Scientist: The target is a DUF1292 domain-containing protein from the Klebsiella/Raoultella group.

Target sequence: MVTQKLVETYMLVSDQQSRVKYEVFAGDEDLYALVTVFGDDPDVHIVGYDSLTLSDSEDIRSQIEEHFAATYP

Starting antibody Fv, with heavy (HC) and light (LC) chains each numbered sequentially: VH: QVQLVQSGAEVKKPGASVKLSCKASGYKFTKHHINWVRQAPGQGLEWIGRIDPFIGYASYAQKFQGRATLTADESTSTAYMELSSLRSEDTAVYFCARWGNGNFHYYFAYWGQGTLVTVSS VL: DIQMTQSPSSLSASVGDRVTITCRASQSIGKNLNWYQQKPGKAPKLLIYAASSLQSGVPSRFSGSGSGTDFTLTISSLQPEDFATYYCQQQLGLTSTFGQGTKVEIK

Co-folded model of the target and the binder:
């Protein structure tokens, strides 16, 4: 059984009020984020999920912020 | 080298369902999304949806929500697209496609050969 | 869904002409706009990604520009092999949309 360790969590809000959570996990040979996309309707809290492969040779926060800026304006 | 090999052509009657497959090779299947795009004869490209094989989550164009179902089987490196309640306007070539390896700039760099689905009475 | 509108739907041009195709998004998509070329019977081929980045192996006569809602693909000197249909595509968040396409015919 592969053990996945939560390393960091980011909650980001764009200028257009997109709200996205990134949960960064370190596995045996990979670094990835699980992505939760929130809606702006108070009765609909989650509108989707995604995953993101991260490079372990680059700064984690920089990668998350770059992905967020490119994907959720 | 990345390859996407799709299942063979299908002929269906209106009201039926079809399930198409896309077998990926040449990369780690769970690290990249699989997208589905169709093209009716003489018409433009139409994005259907995508599947994240790592978490099993799919997103759809609004037009296909409720009719299309995308799944993925990691053990066989195969993505599937099922379309229900078929109509003649669903006659099209259906492509699977994978993202390129750009830094967060998502584009379809690798395409399957396409599968013709014909829906006729 | 974000709507993508291409203009024109078709055009005829001569070898050597400068050809311009436009694409408009129904809301701002930043630079998340790709251009594809498709010839009959073939899968689409990526030309431009991120609005203006030329894909490896694509001739330099192709260029892209724009951000926000308005985007342009330019062929600086049309060649006989550029007879094809061109599509813009947006890719934001969890979904994507293609424009309806622009057919380029050689006179």
């Amino acid at each position: 059984m592969v053990t996945q360790k939560l390393v960091e969590t980011y909650m980001l809000v764009s200028d257009q009020q997109s709200r996205v959570k990134y949960e960064v996990f370190a596995g045996d040979e990979d670094l990835y984020a699980l992505v939760t996309v929130f809606g702006d309707d108070p009765d609909v809290h989650i509108v989707g999920y995604d995953s993101l492969t991260l490079s372990d040779s680059e700064d984690i926060r920089s990668q998350i912020e770059e992905h967020f800026a490119a994907t959720y304006p | 080298q990345v390859q996407l090999v799709q299942s063979g052509a299908e002929v269906k009657k209106p009201g039926a369902s079809v399930k198409l497959s896309c077998k990926a090779s040449g990369y780690k299947f769970t690290k990249h999304h699989i997208n589905w795009v169709r093209q009716a004869p003489g018409q433009g490209l139409e994005w259907i949806g995508r599947i994240d094989p790592f978490i099993g989550y799919a997103s759809y164009a609004q037009k296909f929500q409720g009719r299309a179902t995308l799944t993925a089987d990691e053990s066989t490196s195969t993505a599937y697209m099922e379309l229900s309640s078929l109509r003649s306007e669903d006659t099209a070539v259906y492509f699977c496609a994978r993202w390129g390896n750009g830094n967060f700039h998502y584009y379809f760099a690798y395409w399957g050969q396409g599968t013709l689905v014909t829906v006729s009475s | 869904d974000i709507q993508m509108t291409q203009s024109p739907s078709s055009l005829s041009a001569s070898v050597g002409d400068r050809v311009t195709i436009t694409c408009r998004a129904s809301q701002s998509i930043g630079k998340n706009l790709n251009w594809y070329q498709q010839k009959p019977g073939k899968a689409p081929k990526l030309l431009i990604y991120a609005a203006s980045s030329l894909q490896s192996g694509v001739p330099s006569r192709f260029s892209g520009s724009g951000s926000g809602t308005d985007f342009t693909l330019t062929i600086s000197s049309l060649q006989p092999e550029d007879f094809a249909t061109y599509y813009c595509q947006q890719q934001l968040g969890l979904t994507s949309t293609f424009g309806q396409g622009t057919k380029v015919e050689i006179k």

All structures and outcomes here are computed predictions, and none has been measured experimentally.

The first round is HC Y57->N. What does the tyrosine do, and how does asparagine compare?

Colleague: In CDR-H2, Y57 hydrogen-bonds to the backbone of target V47 and rests against G48 and Y49. Predicted affinity falls sharply with the mutation, and no reliable pose emerges. Asparagine can form hydrogen bonds, but probably lacks the reach and flat surface to cover this strand.

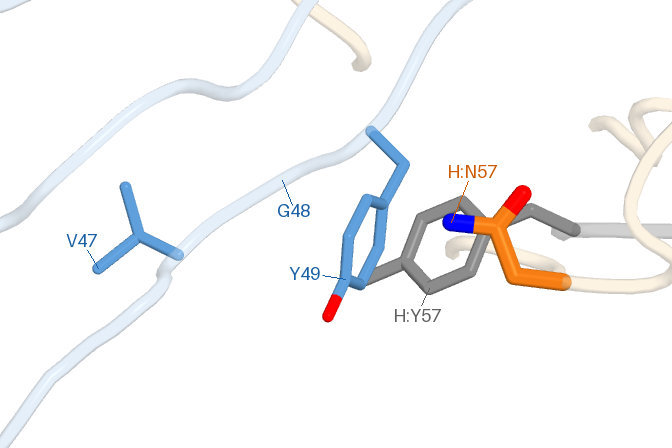
HC Y57->N beside target V47, G48 and Y49, with the old side chain gray, the new one orange and target residues blue. In every panel, a dashed line is a polar contact in that particular model; the text counts only contacts that most of the models share.

Scientist: What about HC I55->V, in the same loop?

Colleague: I55 lies against target Y49 and D50. The valine variant is predicted to bind more weakly. It keeps those neighbors, but other contacts go: HC F104 with target Q63, LC N32 with A70, and LC L92 with T71. The shorter side chain may let the antibody settle differently.

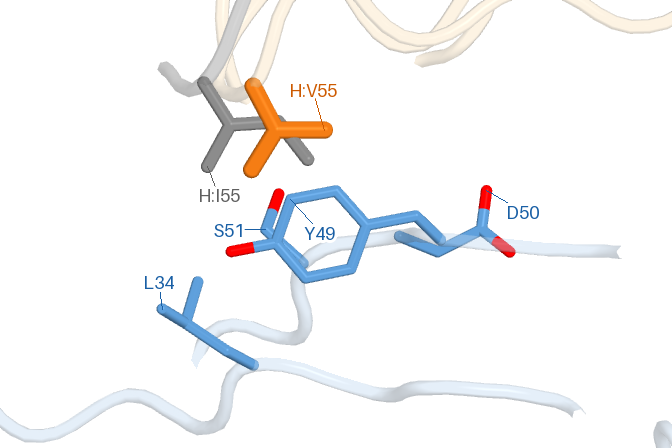
HC I55->V with target L34, Y49, D50 and S51.

Scientist: And reversing a charge with HC R50->E?

Colleague: This CDR-H2 arginine forms a salt bridge with target D50. The modelled interaction gets much weaker, with no trustworthy placement of the antibody. Glutamate likely turns attraction into repulsion, especially with HC D52 already close to that target carboxylate.

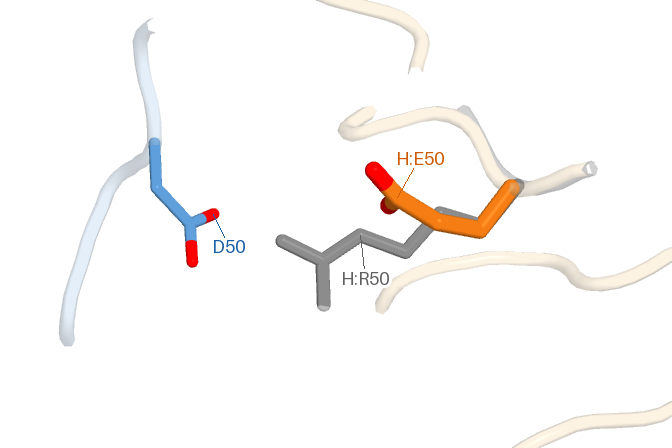
HC R50->E with target D50.

Scientist: Then what happens with HC D52->T?

Colleague: Besides sitting near the like charge of target D50, this aspartate hydrogen-bonds to both the side chain and backbone of target S51. Threonine is inferior by the score. It only grazes D50 and S51, so losing the hydrogen bonds seems to cost more than removing the repulsion gains.

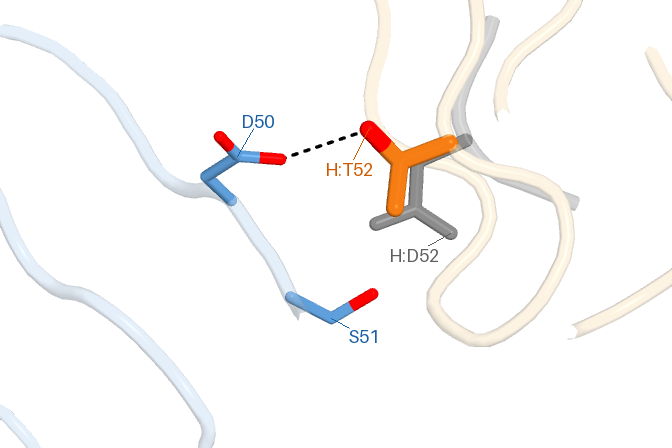
HC D52->T with target D50 and S51.

Scientist: How about a large aromatic there, HC D52->Y?

Colleague: Again the mutation replaces the carboxylate that holds target S51. Predicted affinity drops steeply, and the complex has no dependable pose. Tyrosine is probably too bulky to reproduce the aspartate's short-range hydrogen bonds.

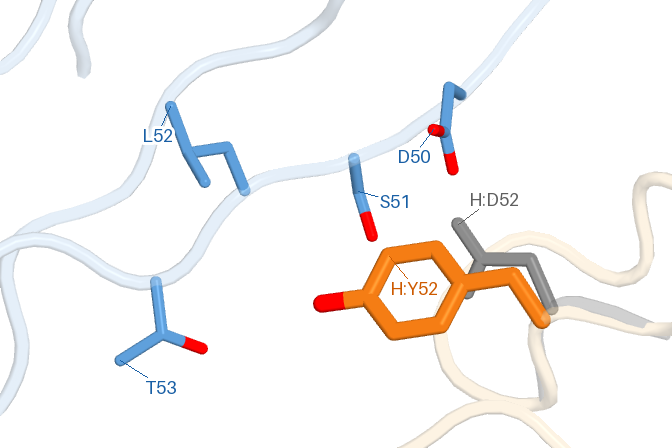
HC D52->Y with target D50, S51, L52 and T53.

Scientist: How does HC Y57->L fare?

Colleague: It replaces the tyrosine that spans target V47 to Y49. This variant is far inferior by the score and cannot be placed with confidence. Neither a small polar residue nor an aliphatic one substitutes, suggesting that the strand needs the ring, the hydroxyl or both.

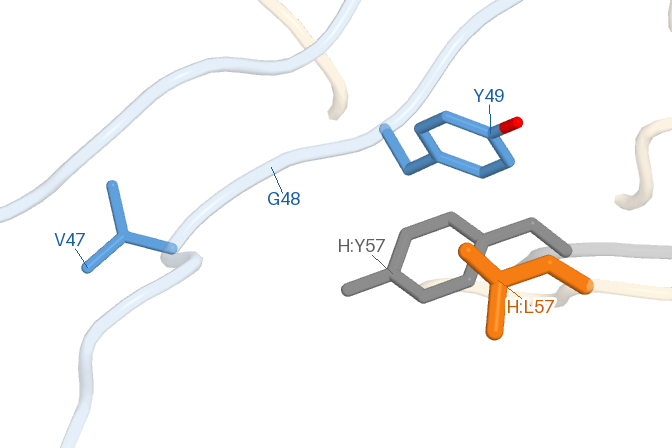
HC Y57->L with target V47, G48 and Y49.

Scientist: What does HC Y106->H do in CDR-H3?

Colleague: Y106 leans on H67 in a target helix. Predicted affinity is essentially unchanged, so the starting design remains the running best. Histidine only brushes H67, and HC F104 loses contact with target L52. A smaller ring appears tolerable despite the lighter packing.

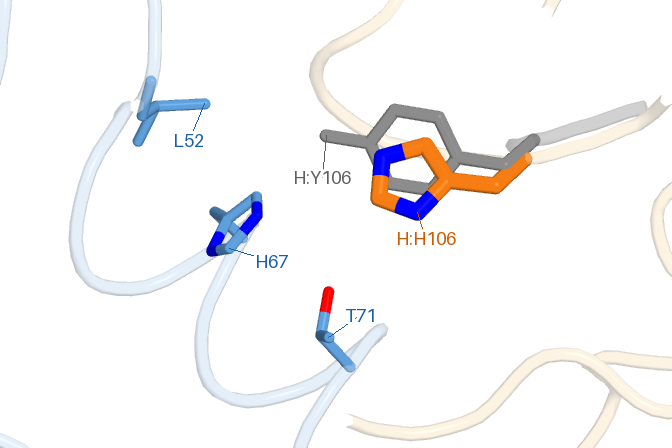
HC Y106->H with target L52, H67 and T71.

Scientist: And HC Y106->N?

Colleague: Here the ring against target H67 gives way to a small amide. The variant is predicted to bind far more weakly, and no convincing pose is found. Since histidine is tolerated, an aromatic ring may matter more than polarity, perhaps also for supporting the loop.

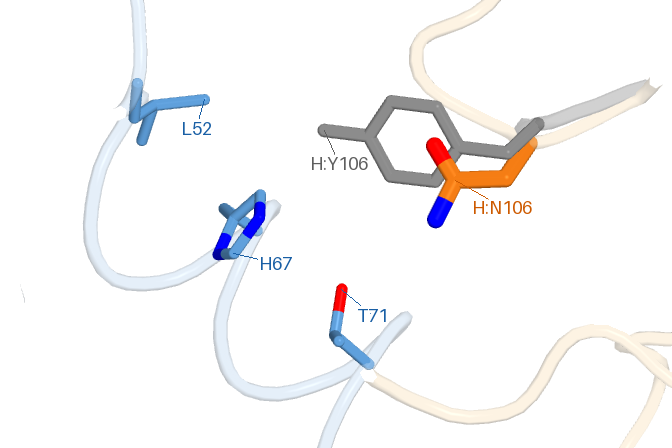
HC Y106->N with target L52, H67 and T71.

Scientist: On the light chain, what comes of LC N32->S?

Colleague: N32, in CDR-L1, hydrogen-bonds to the backbone of target A70. The modelled interaction gets stronger, and this becomes the running best. Serine makes the same bond, so the contacts don't explain the gain. A smaller donor may simply fit more easily against the helix.

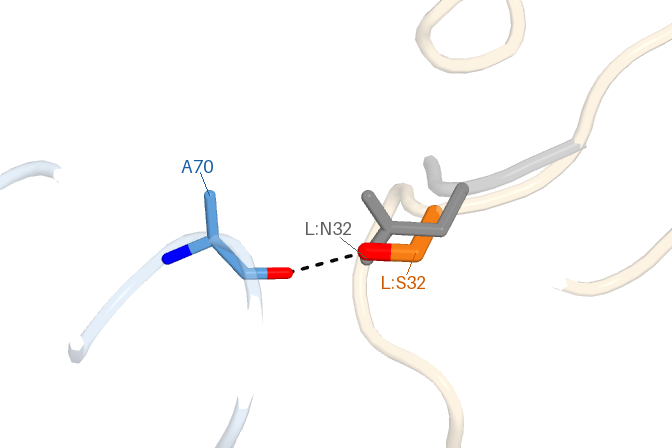
LC N32->S with target A70.

Scientist: With that serine in place, what about LC S28->R?

Colleague: S28, also in CDR-L1, has only a glancing contact with Q16 in a target loop. Predicted affinity falls a long way, leaving no credible pose. So faint a contact hardly accounts for that, although a long, charged side chain might crowd this edge.

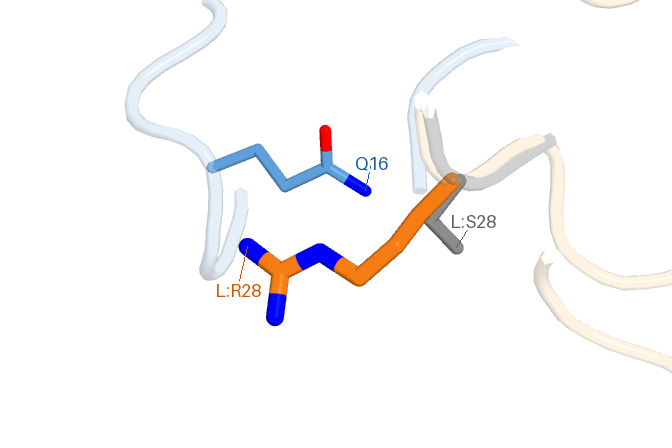
LC S28->R with target Q16.

Scientist: What is the effect of LC L92->V?

Colleague: L92, in CDR-L3, sits against target T71 and P73. Valine is superior by the score and joins LC S32 in the running best. It keeps the P73 contact and gives up T71, while the backbone of LC S28 gains a hydrogen bond to target Q16. Trimming the side chain may let CDR-L1 approach more closely.

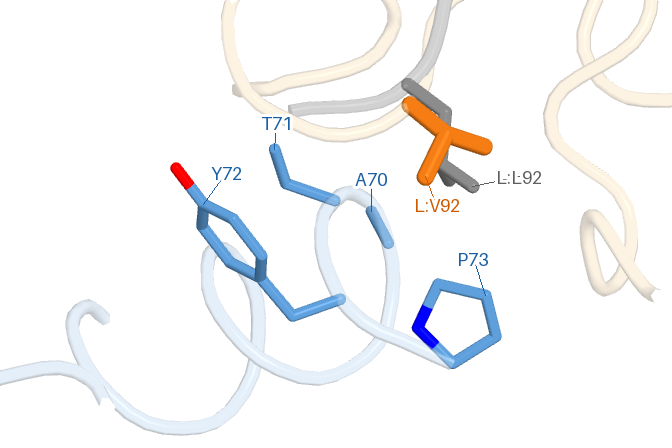
LC L92->V with target A70, T71, Y72 and P73.

Scientist: Given that bond, how does LC S28->T do?

Colleague: The serine now engages target Q16 through its backbone. With threonine, the modelled interaction is about as strong, and serine stays. Threonine packs against Q16 in place of the hydrogen bond, apparently an even trade. Unlike arginine, it keeps the position small and neutral.

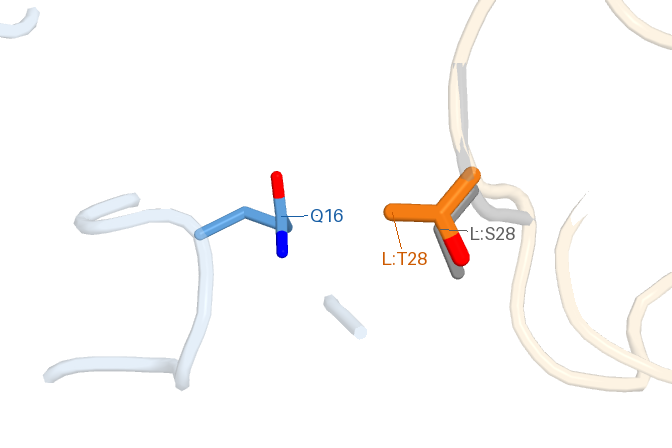
LC S28->T with target Q16.

Scientist: Back in CDR-H3, what about HC Y106->I?

Colleague: This exchanges the ring that contacts target H67 for a branched aliphatic group. The result is much inferior by the score. The antibody adopts a different pose, with I106 against target F38 and I46. Hydrophobicity alone seems insufficient to hold the original arrangement, consistent with a need for a ring.

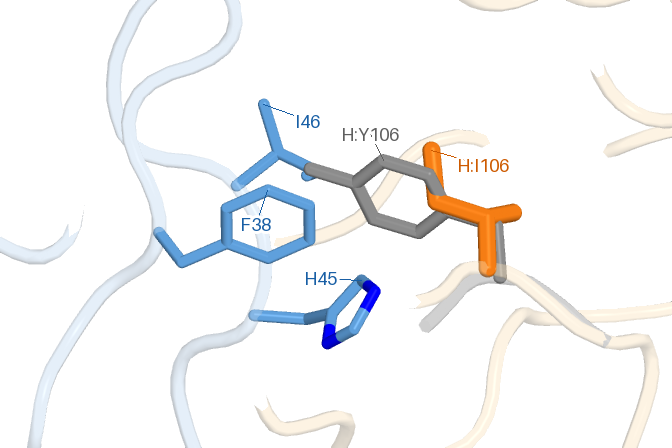
HC Y106->I with target F38, H45 and I46, shown with the two designs superposed.

Scientist: And LC I29->V?

Colleague: This CDR-L1 isoleucine scarcely reaches target P73. Predicted affinity holds roughly steady, and the running best keeps isoleucine. Valine's contact is just as faint, so the missing methyl group probably contributes little to the interface.

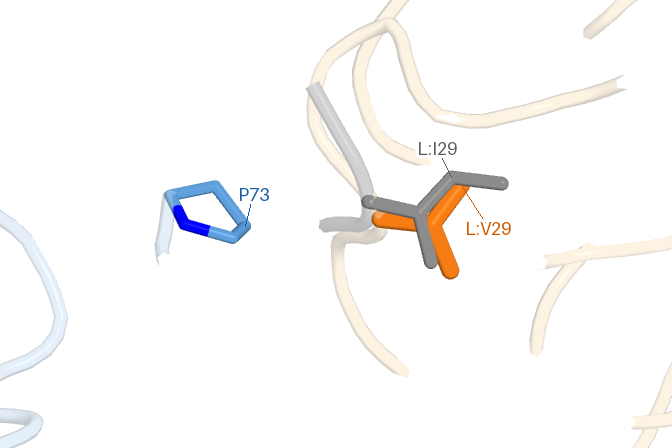
LC I29->V with target P73.

Scientist: What if a positive charge faces target D50, with HC D52->K?

Colleague: The aspartate carries the same charge as D50 but hydrogen-bonds to target S51. With lysine, the modelled interaction gets far weaker, and no pose is reliable. Lysine cannot accept hydrogen bonds as a carboxylate does, and may repel HC R50. All three replacements suggest that the fit to S51 outweighs the nearby like charge.

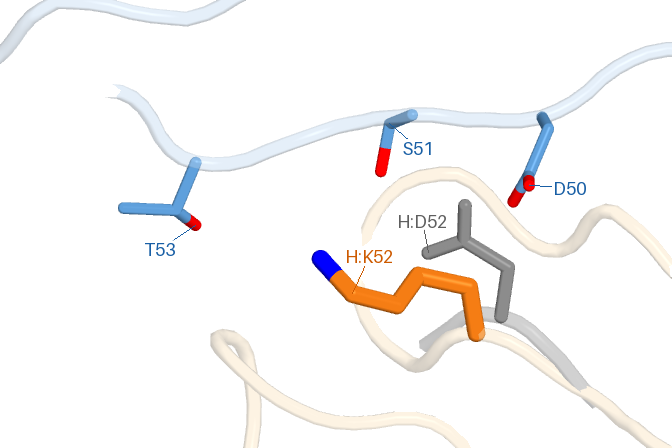
HC D52->K with target D50, S51 and T53.

Scientist: What happens with HC W99->M?

Colleague: W99, in CDR-H3, has no consistent contact with the target. The mutant is predicted to bind more tightly and becomes the running best. Methionine makes no steady contact either, but HC H105 now rests on target A70, while HC K31 loses its contact with T53. The effect is probably indirect, with a slimmer, flexible residue letting the loop resettle.

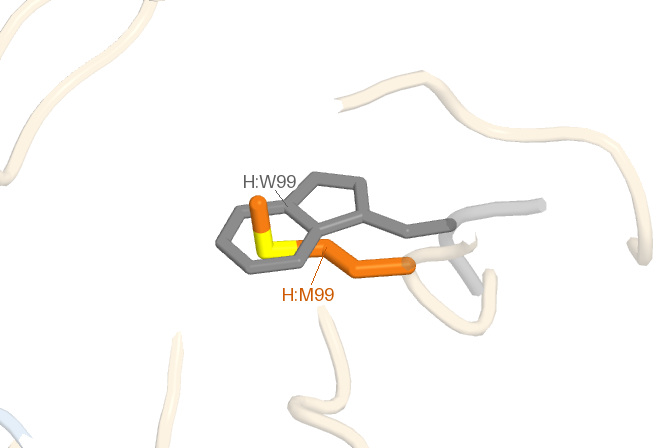
HC W99->M, with no target residue close enough to be drawn.

Scientist: Which design comes out best overall?

Colleague: The one carrying LC N32->S, LC L92->V and HC W99->M. It is predicted to bind far more tightly than the start, with a confidently modelled interface.

Its sequence: VH: QVQLVQSGAEVKKPGASVKLSCKASGYKFTKHHINWVRQAPGQGLEWIGRIDPFIGYASYAQKFQGRATLTADESTSTAYMELSSLRSEDTAVYFCARMGNGNFHYYFAYWGQGTLVTVSS VL: DIQMTQSPSSLSASVGDRVTITCRASQSIGKSLNWYQQKPGKAPKLLIYAASSLQSGVPSRFSGSGSGTDFTLTISSLQPEDFATYYCQQQVGLTSTFGQGTKVEIK

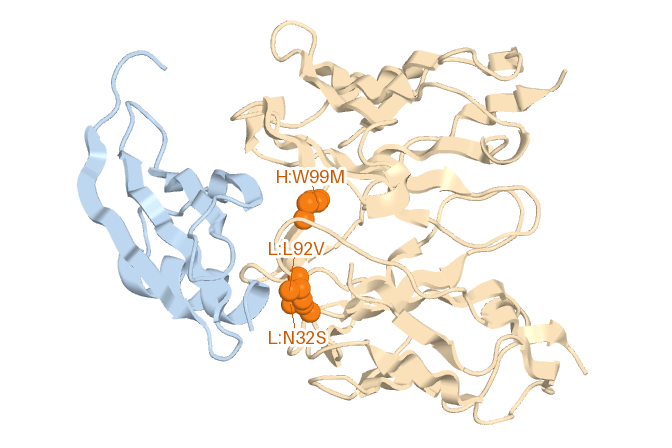
The whole final complex, with the target pale blue, the binder pale orange and side chains that differ from the start as orange spheres.

Scientist: So what does this target want from a binder?

Colleague: Along the target strand from V47 to S51, the predictions favor keeping the heavy chain's residues: tyrosine at HC 57 for packing and a backbone hydrogen bond, isoleucine at HC 55 against Y49 and D50, arginine at HC 50 for the salt bridge to D50, and aspartate at HC 52 for S51. HC H33 also hydrogen-bonds to target D50, HC F54 covers Y32, and LC L94 meets V37, G48 and D50, though these binder positions go unvaried.

At the target helix, they favor a ring at HC 106, tyrosine or histidine, beside H67. HC F104, also unvaried, lies across target L52, Q63, E66 and H67.

Toward the target's C-terminus, smaller residues are preferred: serine at LC 32 for the A70 backbone and valine at LC 92 for P73, next to the backbone hydrogen bond between LC G93 and target T71. Away from direct contact, methionine is favored over tryptophan at HC 99.

The predictions argue against a negative charge at HC 50, replacing the aspartate at HC 52, shortening HC 55, removing the ring at HC 57 or HC 106, and putting arginine at LC 28, where a small, neutral side chain suits target Q16.